Student: How does an antibody cover a helical surface where greasy methionine, valine and leucine side chains sit beside charged arginine and lysine? That is the problem at this site on the ADF-H domain of Aedes aegypti twinfilin.

The target is: QTGIKANAELLKFFGKCKDGKTRVLKVSIENEELALVDHKAVKKDWEKDYDALVKPLVEDDVPCYILYRLDYKIPTGYAWLLLSWVPEAATVRQKMLYASTKATLKLEFGSSNIKEEINATTKEETTLKGYQKHKI

The starting Fv is: VH: QVELVQSGAEVKKPGESLKISCKGSGYSDSIIIIGWVRQAPGKGLEWMGIILFPSLFTRYSPSFQGQVTISADKSISTAYLQWSSLKASDTAMYYCARDKEDTDAAAFFYWGQGTLVTVSS VL: DIALTQPASVSGSPGQSITISCTGTSSDVWSSFDFSWYQQHPGKAPKLMIYEVSKRPSGVSNRFSGSKSGNTASLTISGLQAEDEADYYCSSLDSKTFQAVFGGGTKLTVL

The two are predicted to dock like this:
Amino acid sequence: QTGIKANAELLKFFGKCKDGKTRVLKVSIENEELALVDHKAVKKDWEKDYDALVKPLVEDDVPCYILYRLDYKIPTGYAWLLLSWVPEAATVRQKMLYASTKATLKLEFGSSNIKEEINATTKEETTLKGYQKHKI
Amino acid sequence: QVELVQSGAEVKKPGESLKISCKGSGYSDSIIIIGWVRQAPGKGLEWMGIILFPSLFTRYSPSFQGQVTISADKSISTAYLQWSSLKASDTAMYYCARDKEDTDAAAFFYWGQGTLVTVSS
Amino acid sequence: DIALTQPASVSGSPGQSITISCTGTSSDVWSSFDFSWYQQHPGKAPKLMIYEVSKRPSGVSNRFSGSKSGNTASLTISGLQAEDEADYYCSSLDSKTFQAVFGGGTKLTVL
């Protein structure tokens, strides 16, 4: 039985985005595939980039995954944060779809590169303050 | 039009396996939930579990977890309900049902005609 | 475990209004849940009458209405007609566990 997998464009970008120039990418489930919706380049350090680059990507009531590059190093490159945005107002179908597909996204991106994970249901949880509270 | 067509009635003995089907139409690029519902003779409706198209993610009622298997074949828009070893207590009408993609809740808008399963020695 | 309790039976005369209740086992758990209602005539598959507490599918008479207060959902049928005689089931799905349940059902008799 086949599940939802990254499309060819997203798989190619997963390789490209680890070149050090990409700060964040937004992934959604479209047409039975994980698809690249948007991405933003590094502008400042990761803390200063966070709210400016993440906030525009988080749409009210529209689930998505956000992969955000933290600047600390690990053996396989930079550490990444997976922010899974599934708002309370999302439909049951969308909640189920995003909950069931997260593991595939992590595997295809590179599970070893994802060192931190946040499951956000409120906008506050998608902010830098929300990230900081999650760490404490 | 959304139609759910179930496989025909079954007469089985305890210990036998069985796989019944629910073939949909009008499936396309939509995210939908197909559920299975049991109704024992003279009894009420029991929610057994669901499968989500297109991911094929499943969820079961605690009462049915490990007792049945829900699966699907996306290429022919068909969901299945399967027993590895039937019991007399599995005698019931089995419905498949589907939600409607443009709603916020997993309410079953469309129902199959039912498959009567009789298990007796 | 989650459960929904309905009266075993209700009755009414043609033209009257009746209400069928559906009560969840814990008020704290159910207060945020959506409820749906199904009608089932003998020998027939169930039919969705109400979803998301109070919404009617296309083709369902406005004589059928739904509401909720706390952990109790209510189906109200106004202008009762003979063809309304059927079994009625409430249902709800937990969006965290993706598990659902039906109530035990209520037999409506039209006298």

Tutor: Every structure and outcome here is a computed prediction, untested by experiment. Numbering is sequential along each chain. Binder residues carry VH or VL, and the rest are twinfilin's. Each candidate is built on and compared with the incumbent, the best design so far.

Student: What does VL F98Y do?

Tutor: The modelled interface deteriorates sharply. VL Phe98, in CDR-L3, rests against Lys95, Met96 and Ala99. With tyrosine, the complex cannot be placed reliably, so there are no new contacts to inspect. Perhaps the hydroxyl is costly to bury there.

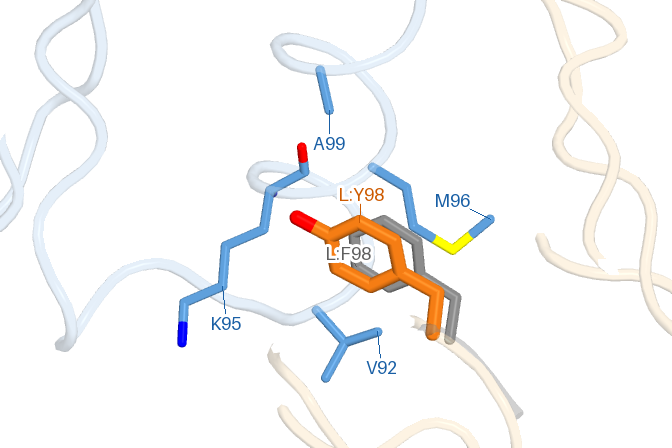
VL F98Y is shown with the old side chain gray, the new one orange, and target Val92, Lys95, Met96 and Ala99 blue. Each close-up shows one of several predicted models, with close polar atoms joined by dashes; the text counts only contacts that most of the models share.

Student: And VH S55N, in CDR-H2?

Tutor: The modelled interface improves, making this the incumbent. Like serine, asparagine lies against Ile4 and hydrogen-bonds to Ser100. Its longer amide may reach them more comfortably, though the unchanged partners leave the reason open.

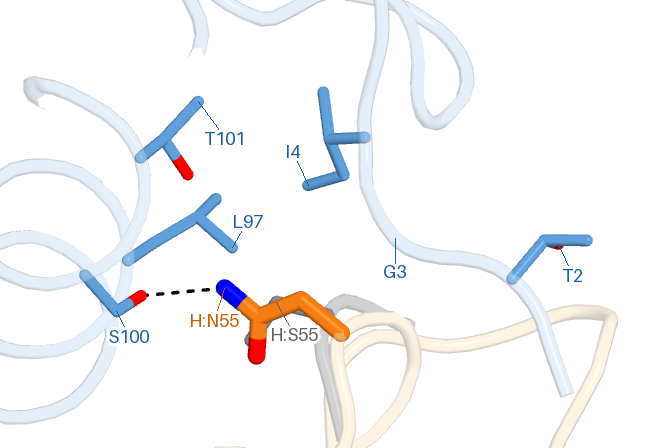
VH S55N appears beside target Gly3, Ile4 and Ser100.

Student: What about VH I31N and F57D with VL W30F?

Tutor: The modelled interface deteriorates greatly. VH Asn31, in CDR-H1, keeps isoleucine's backbone hydrogen bond to Arg93 but leaves Leu97. VH Asp57 adds a hydrogen bond to Ser100, which phenylalanine only lay against, while VH Ile33 loses Met96. Neither residue at VL 30 touches the target steadily. Trading a ring for a charge near hydrophobic surface may be costly, but no substitution is isolated.

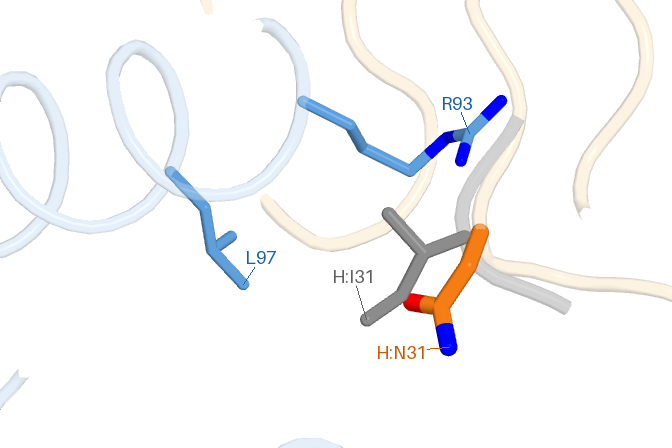
VH I31N is drawn with target Arg93 and Leu97.

Student: How do VH I31D, L56S and A105S fare?

Tutor: Together they make the modelled interface deteriorate. VH Asp31 still touches Arg93, but forms no salt bridge and loses both the backbone hydrogen bond and Leu97. The new serines only graze the target. VH Pro54 also leaves Ile4, and VL Leu93 leaves Val92, suggesting poorer hydrophobic coverage.

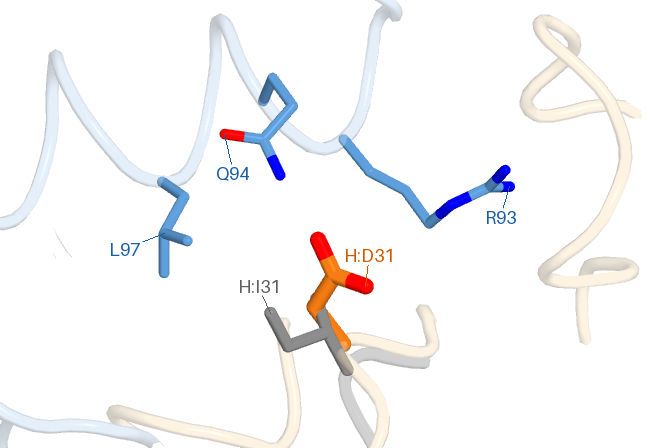
VH I31D is shown near target Arg93, Gln94 and Leu97.

Student: What happens with VH I31N, P54V and D104R?

Tutor: The modelled interface improves, and all three carry forward. VH Asn31 retains only the backbone bond to Arg93, VH Val54 keeps Glu32 but loses Ile4, and VH 104, in CDR-H3, shifts from Thr91 to Ala89. Arg93 gives up its bonds to the CDR-H3 backbone and gains a salt bridge with VH Asp29, while VH Ile33 settles against Val92 and Arg93. That charge pairing may suit the arginine better, though credit belongs to the combination.

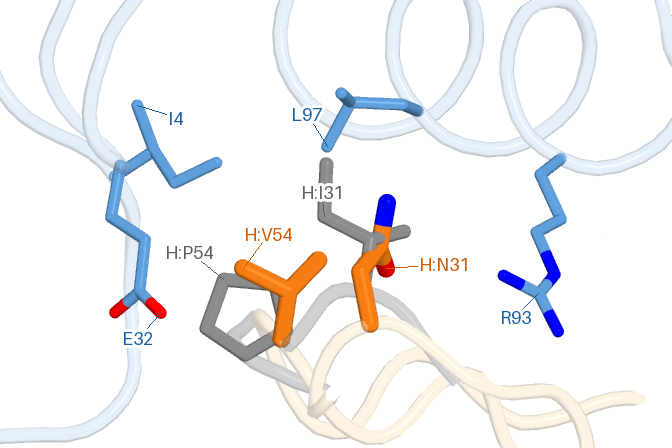
VH P54V and I31N appear with target Ile4, Glu32, Arg93 and Leu97.

Student: And VH F57Y and A105S with VL S95T?

Tutor: This candidate improves the modelled interface and becomes the incumbent. VH Tyr57 keeps a ring against Met96 and Ser100, and VH 105 still only brushes Val92. VL Thr95 sits against Lys95, which serine merely skimmed, plausibly through its extra methyl. VH Asn55 gains Gly3, and VH Arg104 replaces VH Thr103 in a backbone-to-backbone hydrogen bond with Val92. The individual contributions remain unresolved.

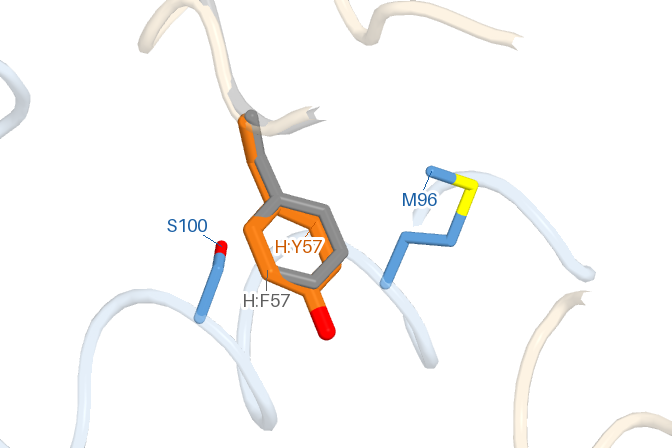
VH F57Y is drawn beside target Met96 and Ser100.

Student: What does VL F98W do?

Tutor: The modelled interface deteriorates. Tryptophan keeps phenylalanine's partners and adds Val92, but VL Leu93 and VH Arg104 lose their hold on that valine. The larger ring may crowd its neighbours. Along with the tyrosine result, this suggests a space fitted to phenylalanine.

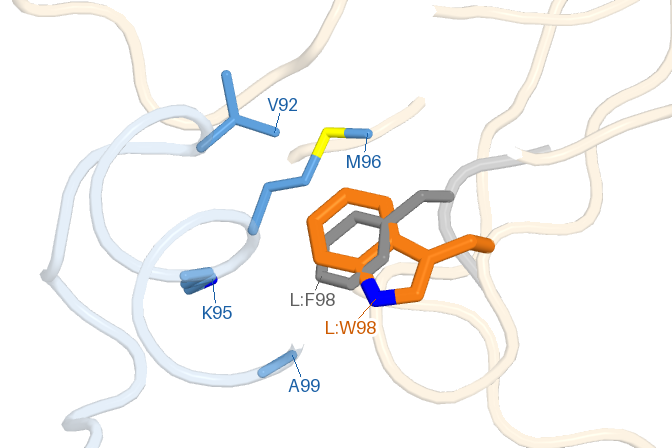
VL F98W appears among target Val92, Lys95, Met96 and Ala99.

Student: How about VH R104K?

Tutor: The modelled interface is essentially unchanged, so arginine stays. Lysine preserves the positive charge and the backbone bond with Val92, although VH Asn55 loses Gly3. Arginine's guanidinium group itself seems dispensable.

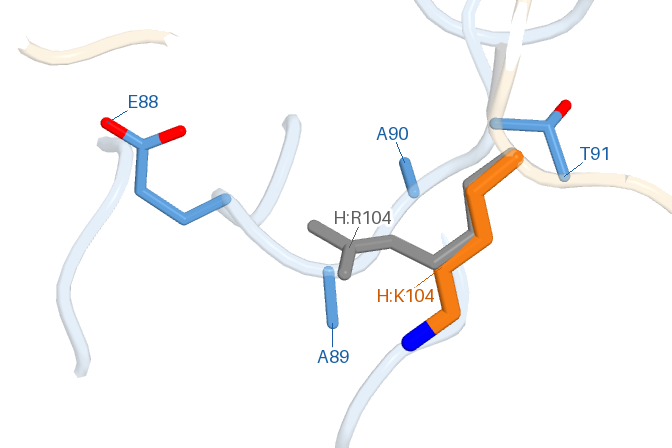
VH R104K is shown by target Glu88, Ala89, Ala90 and Thr91.

Student: What comes of VH D99E, K100Y and R104S?

Tutor: A large deterioration of the modelled interface follows. VH Glu99 keeps the salt bridge to Arg93, while VH Tyr100 lacks even lysine's faint contact with it. VH Ser104 only skims the target, and the Val92 backbone bond returns to VH Thr103. Removing two positive side chains may rearrange CDR-H3, but the contacts hardly explain so large a drop.

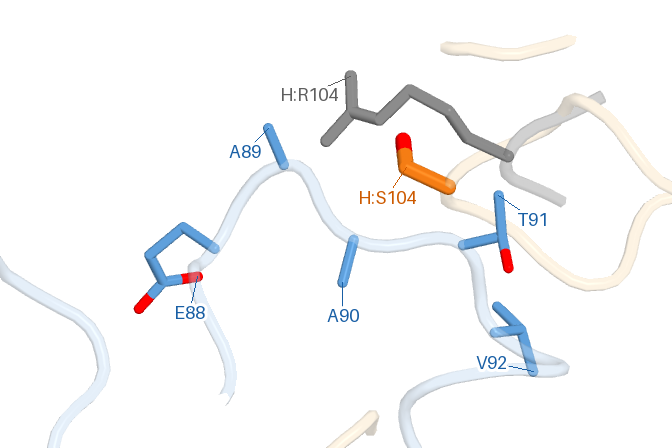
VH R104S is drawn with target Glu88 through Val92.

Student: And VH N55L, R104N and A106V?

Tutor: The modelled interface deteriorates severely. VH Leu55 touches Thr2, Ile4 and Leu97, but its side chain cannot hydrogen-bond to Ser100. VH Asn104 trades the Val92 bond for contact with Thr91, and VH 106 stays against Val92. CDR-H1 loses its salt bridge to Arg93 and hydrogen bond to Glu32. The added hydrophobic contact apparently fails to repay these polar losses.

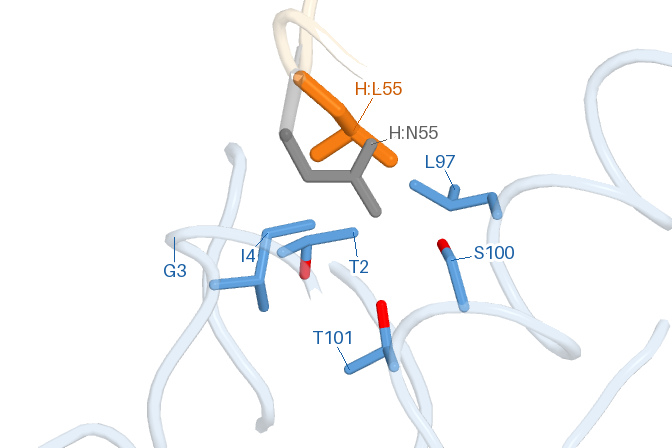
VH N55L appears with target Thr2, Ile4, Leu97 and Ser100.

Student: What about VH N55S alone?

Tutor: With that reversion, the modelled interface deteriorates. Serine still bonds to Ser100 but loses Gly3 and Ile4, and the bridge from VH Asp29 to Arg93 disappears. Asparagine seems to combine the reach and polarity that leucine and serine offer separately.

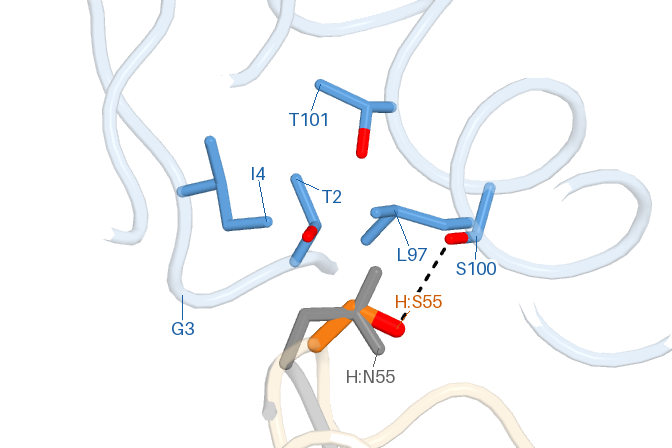
VH N55S is shown near target Gly3, Ile4 and Ser100.

Student: How do VH D29A, N31R and I33V turn out?

Tutor: The modelled interface deteriorates. VH Ala29 cannot form the salt bridge to Arg93, and the shorter VH Val33 scarcely reaches Arg93 and Met96, which isoleucine covered. VH Arg31 keeps the backbone bond but brings positive charge near Arg93. Any of these could contribute.

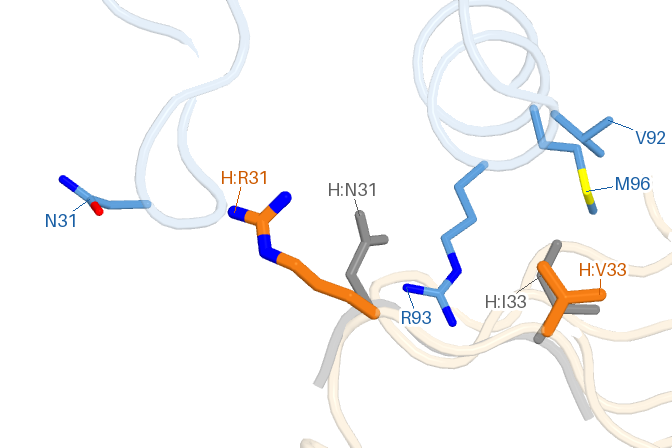
VH I33V and N31R appear with target Val92, Arg93 and Met96.

Student: What does VH R98Y do?

Tutor: It makes the modelled interface deteriorate. VH Arg98, in CDR-H3, sits near the like-charged Arg93, and tyrosine removes that apparent repulsion while making little contact. However, VH Asp99 exchanges its salt bridge to Arg93 for a backbone hydrogen bond, and VH Arg104 loses its Val92 bond. VH Arg98 may help hold the loop in shape.

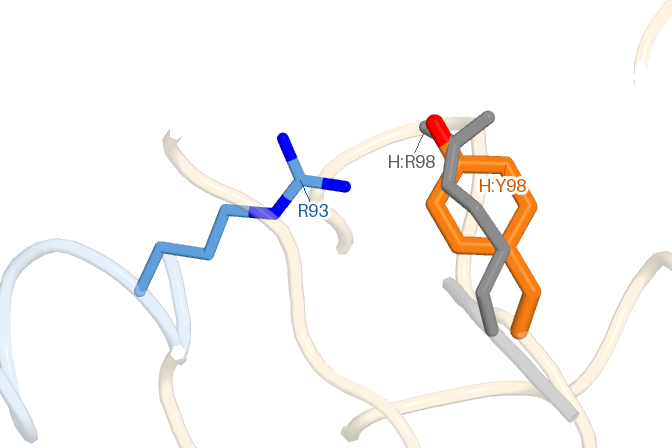
VH R98Y is drawn beside target Arg93.

Student: And VH I33L and R104E with VL L93A?

Tutor: Here the modelled interface deteriorates sharply. VH Leu33 keeps Met96 but loses Arg93, VH Glu104 touches Ala89 instead of bonding to Val92, and VL Ala93 falls short of Val92, which leucine covered. Loosening the grip on that valine from both chains is a plausible cause, though the substitutions cannot be separated.

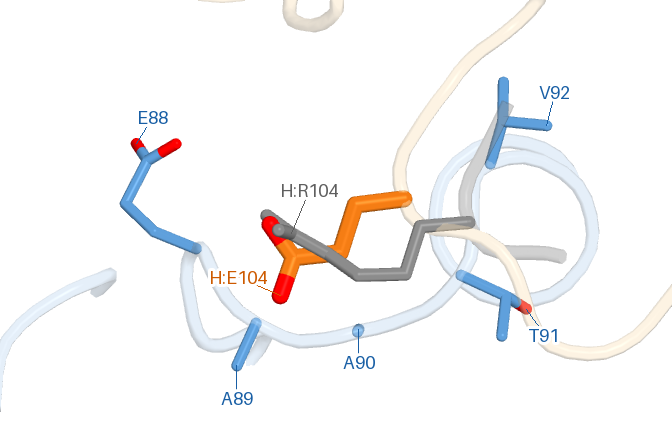
VH R104E is shown with target Glu88 through Val92.

Student: Which design is best overall?

Tutor: The incumbent, carrying VH I31N, P54V, S55N, F57Y, D104R and A105S with VL S95T. Its modelled interface improves greatly on the start and is predicted with confidence.

Its sequence is: VH: QVELVQSGAEVKKPGESLKISCKGSGYSDSNIIIGWVRQAPGKGLEWMGIILFVNLYTRYSPSFQGQVTISADKSISTAYLQWSSLKASDTAMYYCARDKEDTRSAAFFYWGQGTLVTVSS VL: DIALTQPASVSGSPGQSITISCTGTSSDVWSSFDFSWYQQHPGKAPKLMIYEVSKRPSGVSNRFSGSKSGNTASLTISGLQAEDEADYYCSSLDTKTFQAVFGGGTKLTVL

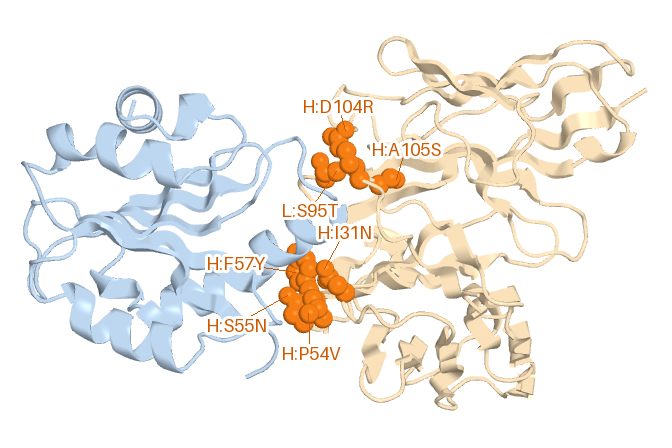
The whole complex shows the target pale blue, the binder pale orange, and side chains that differ from the start as orange spheres.

Student: What does this target want from a binder?

Tutor: The predictions favor closely fitted hydrophobic cover on the helix: VH Ile33, Ile50, Leu52 and Tyr57 with VL Phe98 around Met96, VL Leu93 and VH Ala106 on Val92, and VL Thr95 against Lys95. They also favor polar partners, with VH Asp29 and Asp99 for Arg93, VH Ser30 and Lys74 for Glu32, and the VH Asn55 amide for Ser100. At VH 104, arginine or lysine supports the backbone bond to Val92.

Single substitutions argue against enlarging VL Phe98, shortening VH Asn55 to serine, or replacing VH Arg98 with tyrosine. Less certainly, the combinations argue against acids at VH 31, 57 or 104, neutral residues at VH 104, and trimming VH Ile33 or VL Leu93.